# Fitting a Minibinder to Bis(5'-nucleosyl)-tetraphosphatase

The binder covers a stretch of β-strands and neighbouring loops on asymmetrical bis(5'-nucleosyl)-tetraphosphatase, where aromatic and aliphatic side chains lie among lysine and arginine.

Target sequence: MVEREISCGTIIFKRKNNKIFYLLLYKKASRGYRESWDFPKGNIEPGESEQETAAREAKEEAGITELVFLPKFKETIKIFYRKEGKLIVKEITFFLAETKQEQVKISFEHNDYRWASFNEALKLLTFKNSKDILTKAHNFLQNRPKQKTLI

Starting binder, 70 residues: MTIVEQLFFLLVEVLAAKDVPRVAKGYSGREQALTKEVADRLNKTLDGGDYVSNEEMEAAAQELYDKFQQ

Predicted starting complex, target first:
Amino acid sequence: MVEREISCGTIIFKRKNNKIFYLLLYKKASRGYRESWDFPKGNIEPGESEQETAAREAKEEAGITELVFLPKFKETIKIFYRKEGKLIVKEITFFLAETKQEQVKISFEHNDYRWASFNEALKLLTFKNSKDILTKAHNFLQNRPKQKTLI
Amino acid sequence: MTIVEQLFFLLVEVLAAKDVPRVAKGYSGREQALTKEVADRLNKTLDGGDYVSNEEMEAAAQELYDKFQQ
Repeated sequence: MVEREISCGTIIFKRKNNKIFYLLLYKKASRGYRESWDFPKGNIEPGESEQETAAREAKEEAGITELVFLPKFKETIKIFYRKEGKLIVKEITFFLAETKQEQVKISFEHNDYRWASFNEALKLLTFKNSKDILTKAHNFLQNRPKQKTLI
Repeated sequence: MTIVEQLFFLLVEVLAAKDVPRVAKGYSGREQALTKEVADRLNKTLDGGDYVSNEEMEAAAQELYDKFQQ
């Protein structure tokens, strides 16, 4: 039997000196899980919308409460993973949000965090689908109807 | 449902049960061996604590289809 999970997360970015930095969270390897760098995310709870879930998890996992969501970015992926011998199908919906908050307060479940440029984040992110989602988010930010970087 | 889609669900069932002969008993011995080869690779990823994307599952189903045709 295949179990199903629904999760929501946020690609959180900030702007500093006209550069974009993405928030990544780190977990050490534990009990059948490899170490990983990834975005804040978690399972949807009864009565929550997907964006409410994403915002709650950003607060719980990273202490980030000041988020301005970009309404035209919403990307859903489907993955398979094993937990306690069971195959799980997980749907993860990612939103994109800007923060001006400087302080990150990671939960006890995480061991570190980093504000990373696009290229640094691509290298750090553990999973291919996280890299793909970051690329979509970065392209979305670069192609907004606003000034592009000259050069 | 296309043949590749049927193989996608076969792979999902094989990954969940880890029992190719039982799950794929309507397939030939060659087809079962090819299914096991693809599933073993996916299980190595899953049992190693990594994720398999839906796109990777689709690609694996397509690979299995292509190998069935050889």

At the start, binder V52 and N54 form backbone hydrogen bonds with target F80 and K78, while the binder's helices gather around target F80, R82 and L87. All structures and binding outcomes here are computed, not measured. Each round makes one substitution in the parent, the best design so far.

## The loop and its neighbouring helix

Binder Y51, in the loop between helices 3 and 4, rests against target I79, Y81 and F127. What does Y51Q do to binding?

Result: A predicted improvement, and Q51 joins the parent. Glutamine keeps the contacts with I79 and F127 but leaves Y81, suggesting that a large ring is unnecessary here.

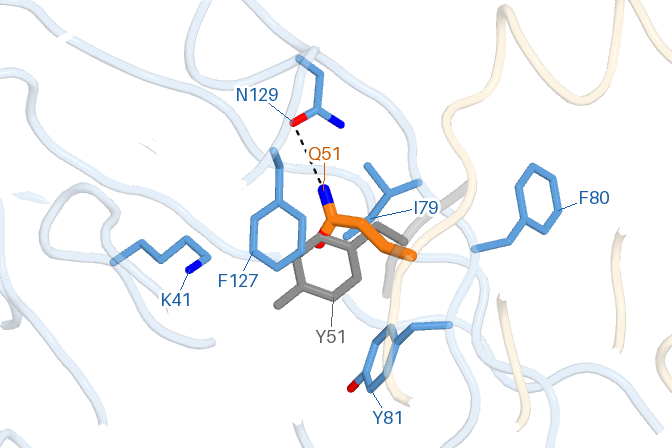
Y51Q near target I79, Y81 and F127, with the old side chain gray, the new one orange and target residues blue. The close-ups each come from a single predicted structure, whose polar contacts are dashed; the description keeps to bonds found in a majority of the models.

Binder L46, in helix 3, nestles among target F80, Y81, R82 and L87. Does L46E make the binder bind better?

Result: No, predicted binding is far worse. The variant cannot be placed reliably, probably because burying a charge in this largely nonpolar site is costly.

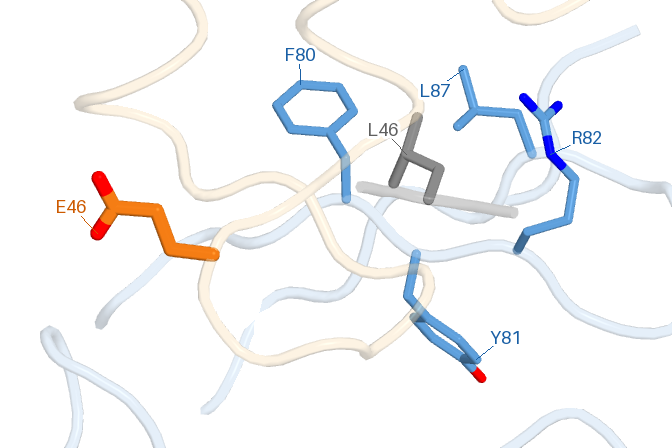
L46E laid onto the parent's pose, with target F80, Y81, R82 and L87.

Binder Q51 touches target I79 and F127. Is it fair to say that Q51L outperforms the parent?

Result: No, it is predicted to underperform. Leucine touches target I79 and Y81 but loses F127. Since tyrosine also trails glutamine, this position may prefer a flexible polar side chain.

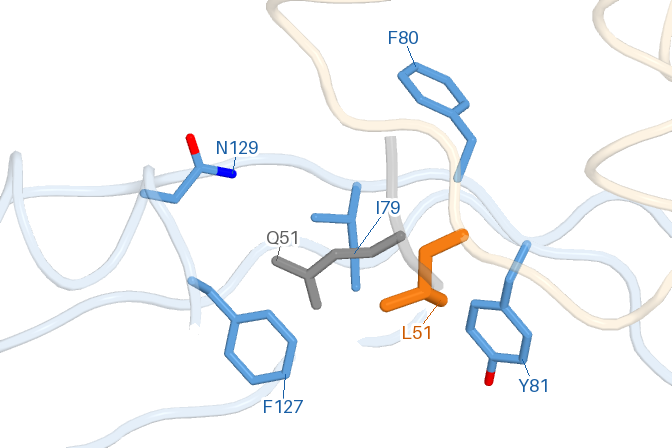
Q51L beside target I79, Y81 and F127.

Binder G49, also in the loop, only grazes target G32, Y33 and R34. True or false: G49A costs some binding.

Result: False; modelled binding is retained. Alanine settles against G32 and Y33 without evident benefit, so the parent keeps glycine.

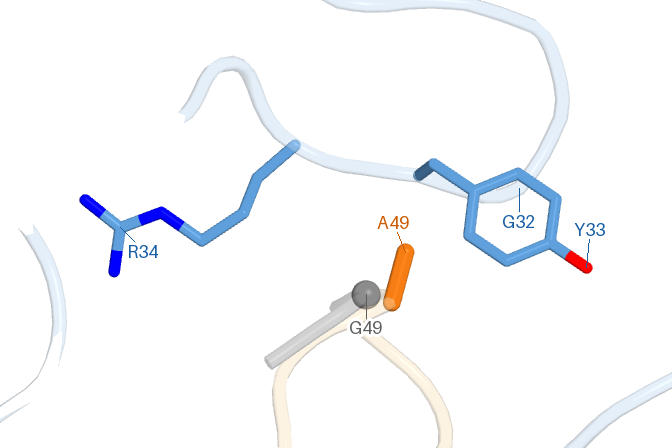
G49A facing target G32, Y33 and R34.

Binder V52 pairs its loop backbone with target F80. What is the outcome of V52R?

Result: A reduction in predicted binding. The backbone bond survives, but binder L46 loses its packing against target F80, R82 and L87. The long, charged arginine may unsettle that cluster.

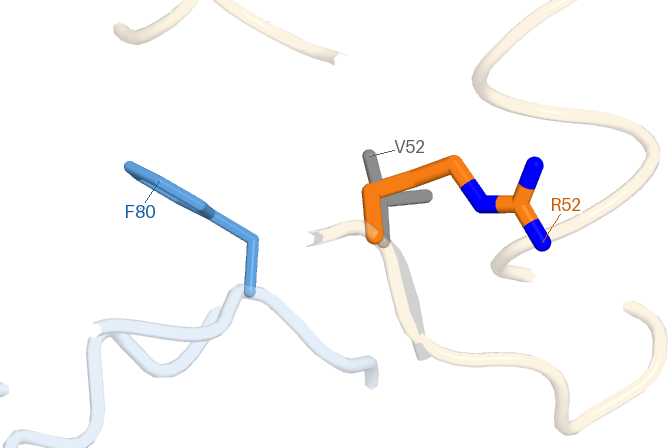
V52R next to target F80.

## The surrounding helices

Binder L15, in helix 1, hydrogen-bonds through its backbone to target R82. Does L15K strengthen binding?

Result: No, computed binding falls sharply. Lysine puts a positive charge near R82, and repulsion may explain why the helix shifts. Binder V12 and A16 leave target F80 and L87, while binder E5, F8 and F9 find target R4, L87 and V2, respectively.

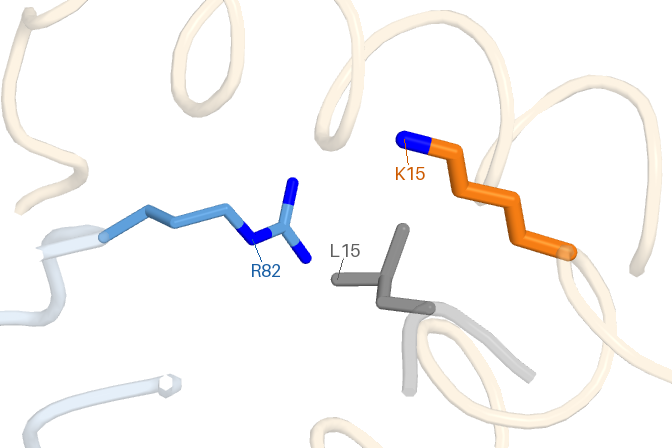
L15K near target R82, with the parent laid onto the new pose.

Binder F8, also in helix 1, leans on target F80. Can we say that F8V beats the parent?

Result: No, the two are predicted to be on par, and F8 stays. Valine makes no lasting target contact, so the ring's contribution seems dispensable.

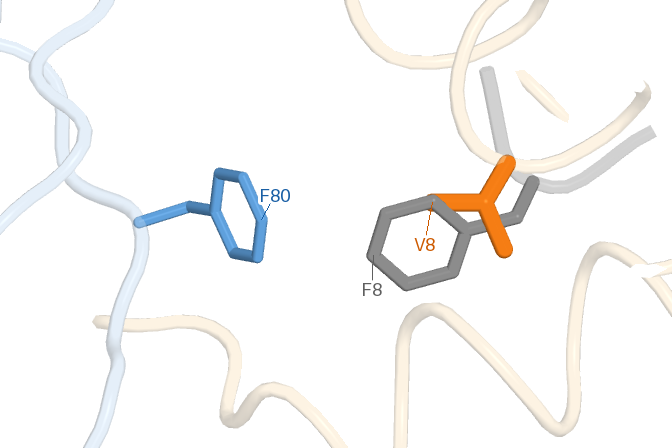
F8V opposite target F80.

Binder N54, in helix 4, lies against target K78 and bonds to its backbone. True or false: N54R sacrifices some binding.

Result: True, predicted binding drops. Both interactions persist, so the contacts do not explain the loss, though a positive charge beside K78 may be unwelcome.

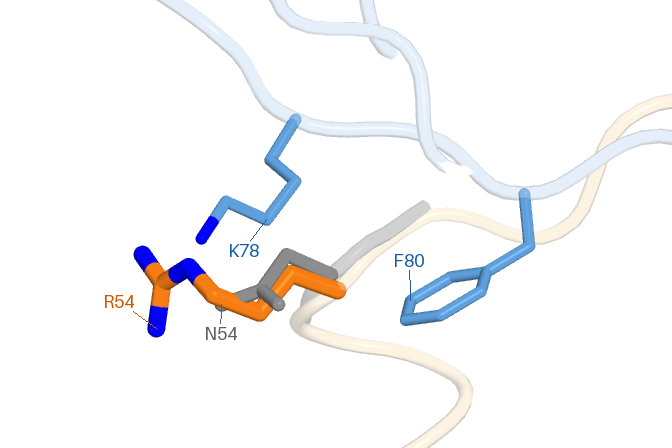
N54R with target K78 and F80.

Binder D47, in helix 3, forms a salt bridge with target R82. How does binding respond to D47P?

Result: With a large predicted reduction. No dependable bound arrangement emerges. Proline removes the charge and may also distort the helix, and this round cannot separate those effects.

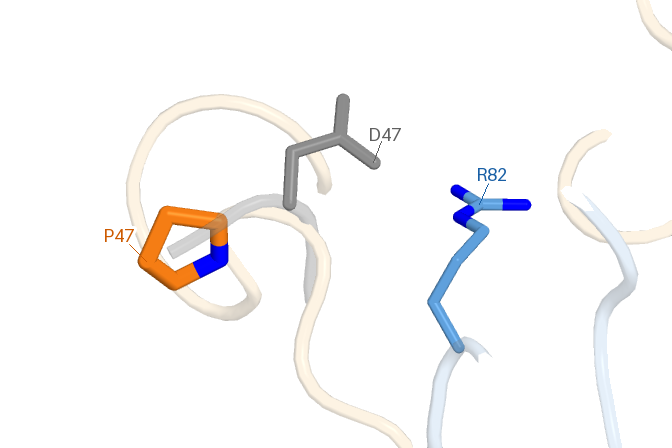
D47P laid onto the parent's pose, beside target R82.

Binder A16, in helix 1, touches target L87. Does A16M improve binding?

Result: No, predicted binding stays about the same, and alanine remains. Methionine keeps L87 and also reaches target M1 and V2, a chain end perhaps too mobile to offer much.

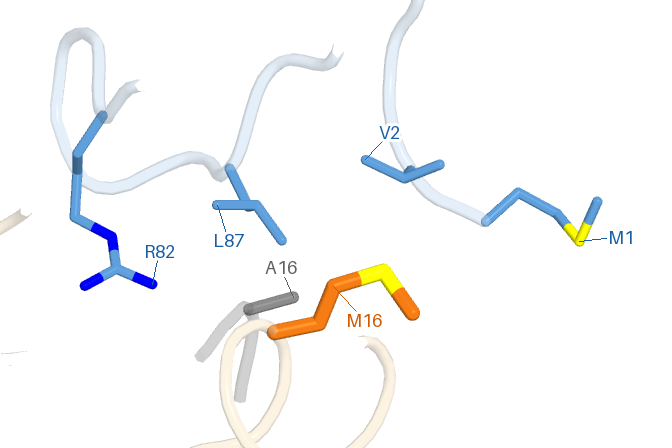
A16M among target M1, V2, R82 and L87.

## Along the target's loop and strand

Binder G49 lightly brushes target G32, Y33 and R34. Would you say that G49L outperforms the parent?

Result: No, computed binding is level, and glycine stays. Like alanine, leucine meets G32 and Y33, while binder D50 loses its packing against target R34. Nonpolar bulk here appears to bring no net gain.

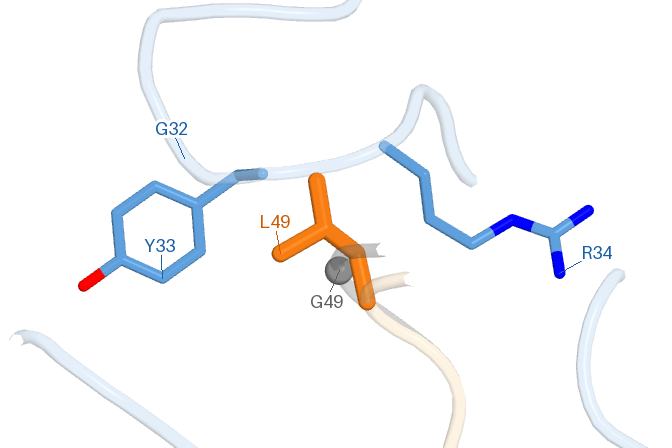
G49L facing target G32, Y33 and R34.

Binder V52 holds the backbone of target F80. True or false: V52I weakens binding.

Result: False; binding is predicted to hold, though the parent keeps valine. The backbone bond remains, and binder L46 loses only its contact with F80. Isoleucine seems less disruptive than arginine.

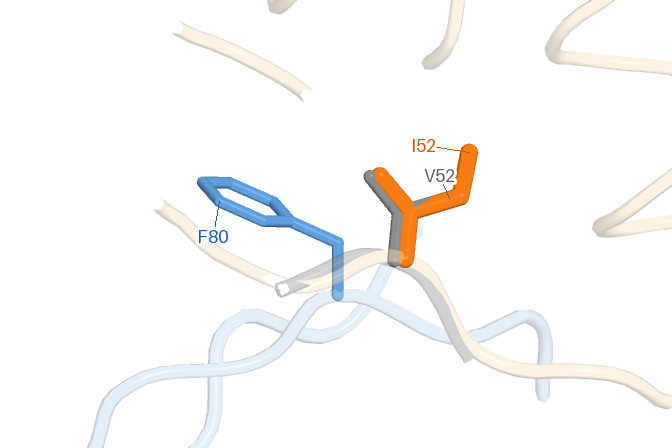
V52I next to target F80.

Binder N43, in helix 3, hydrogen-bonds to target R82. What comes of N43D?

Result: No meaningful shift in predicted binding, so N43 stays. Aspartate forms a salt bridge with R82, but binder L46 slips off target F80. The changes may offset each other.

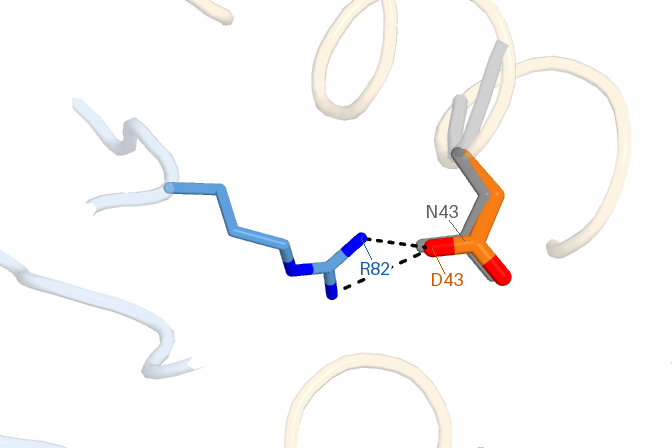
N43D beside target R82.

Binder N54 meets target K78 through both packing and a backbone bond. Does N54W make for better binding?

Result: Yes, predicted binding goes up, and W54 enters the parent. Tryptophan preserves both interactions and extends to target F80 and V89. Its broad ring probably covers nonpolar surface that asparagine cannot reach.

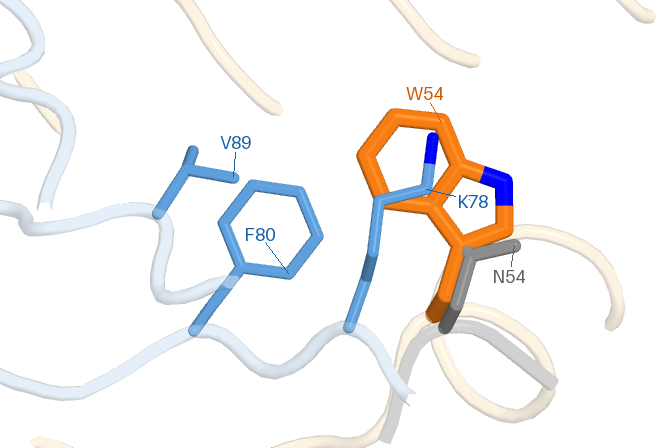
N54W with target K78, F80 and V89.

Binder W54 now spans target K78, F80 and V89. Is it accurate to say that W54M surpasses the parent?

Result: No, it is predicted to bind worse. Methionine retains K78 and F80 but misses V89, suggesting that the ring's breadth matters beyond simple hydrophobicity.

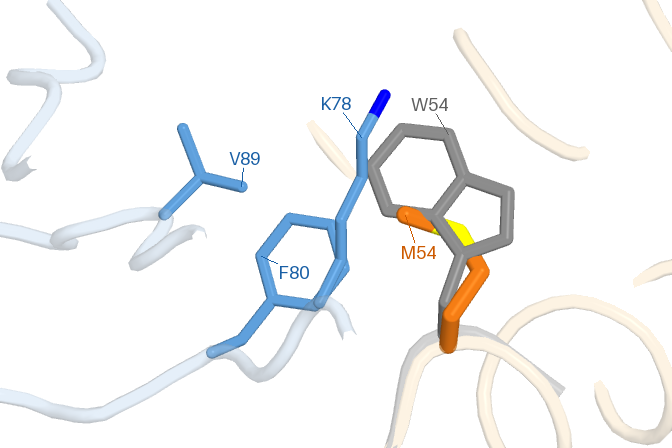
W54M with target K78, F80 and V89.

Binder F8 still rests on target F80. True or false: F8M gives up some binding.

Result: False; modelled binding is preserved, and the parent is unchanged. Methionine also touches F80. Together with valine, it points to a tolerant position.

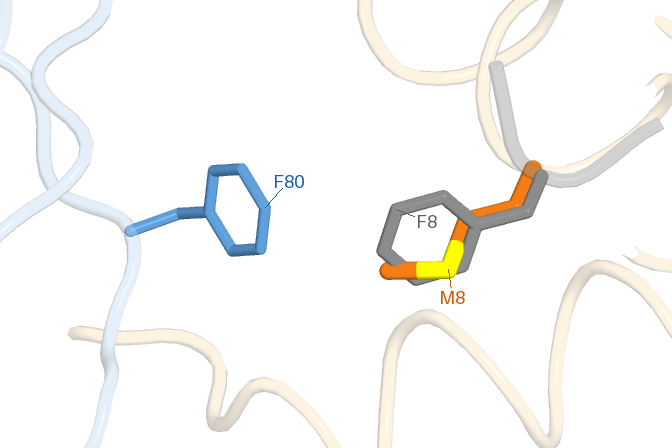
F8M opposite target F80.

## From the loop into helix 4

Binder D50, in the loop, makes a salt bridge with target R34. What is the effect of D50S?

Result: An improvement in computed binding, and S50 is carried forward. Serine lies against R34, and in this design binder G49 shares a backbone hydrogen bond with that arginine. A small neutral side chain may let the two loops fit more closely.

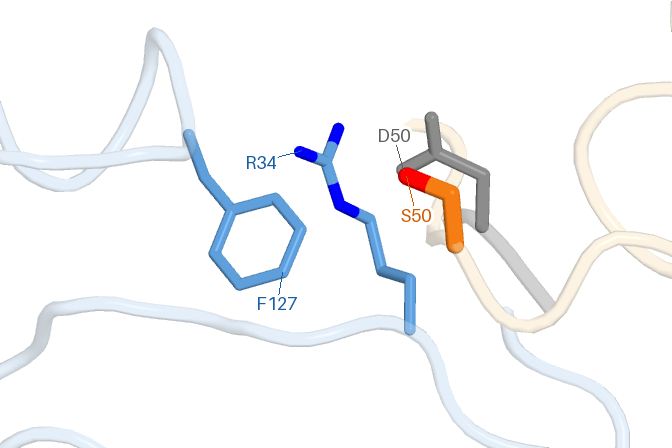
D50S near target R34 and F127.

Binder S53, at the loop's end, skims target K78, I79, F80 and N129. Does S53Q help binding?

Result: No, it is predicted to bind far worse. Glutamine presses against N129, while binder G49 and S50 lose their hold on target R34. The longer side chain may push the loop out of place.

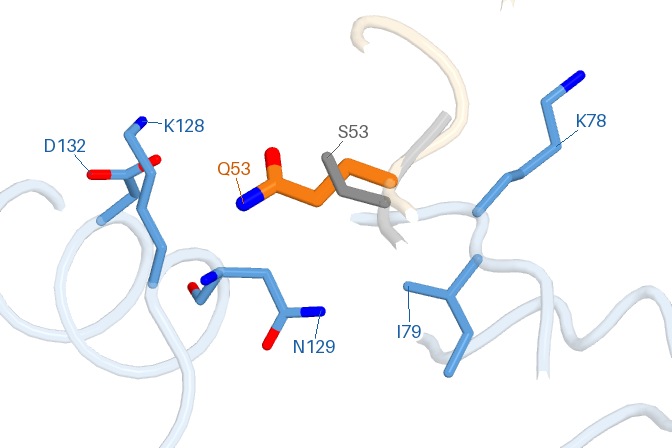
S53Q among target K78, I79, K128, N129 and D132.

Binder W54 covers target K78, F80 and V89. Can we claim that W54N outperforms this parent?

Result: No, its predicted binding is far weaker. Asparagine keeps the K78 interactions but loses F80 and V89, and binder G49 and S50 lose their contacts with target R34. Tryptophan may therefore help seat the loop as well.

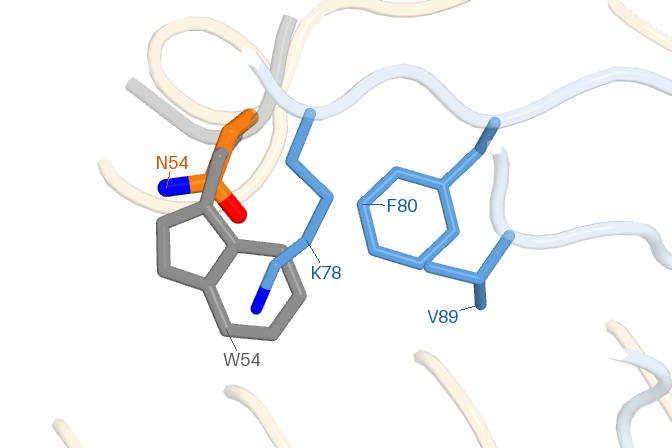
W54N with target K78, F80 and V89.

## The whole interface

The best design carries Y51Q, N54W and D50S, and is predicted to bind far better than the start.

Final sequence: MTIVEQLFFLLVEVLAAKDVPRVAKGYSGREQALTKEVADRLNKTLDGGSQVSWEEMEAAAQELYDKFQQ

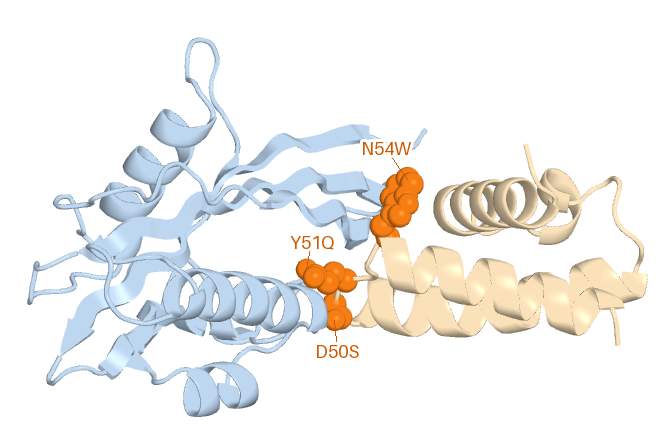
The final complex, with the target pale blue, the binder pale orange and the side chains from D50S, Y51Q and N54W as orange spheres.

What does this target want? The predictions favor backbone pairing from binder positions 52 and 54 to target F80 and K78, supported by nonpolar packing. On the binder, that means leucine at 46, valine or isoleucine at 52, and tryptophan at 54 to reach target V89. They also favor neutral polar side chains in the binder's loop: serine at 50 and 53, and glutamine at 51. Target R82 is held by binder D47, N43 and the backbone of L15.

The predictions disfavor acid at binder position 46, positive charge at 15, 52 or 54, proline at 47, and the longer glutamine at 53. Binder positions 8, 16, 43 and 49 tolerate the substitutions tried without gaining from them, so an added contact or salt bridge need not mean stronger predicted binding.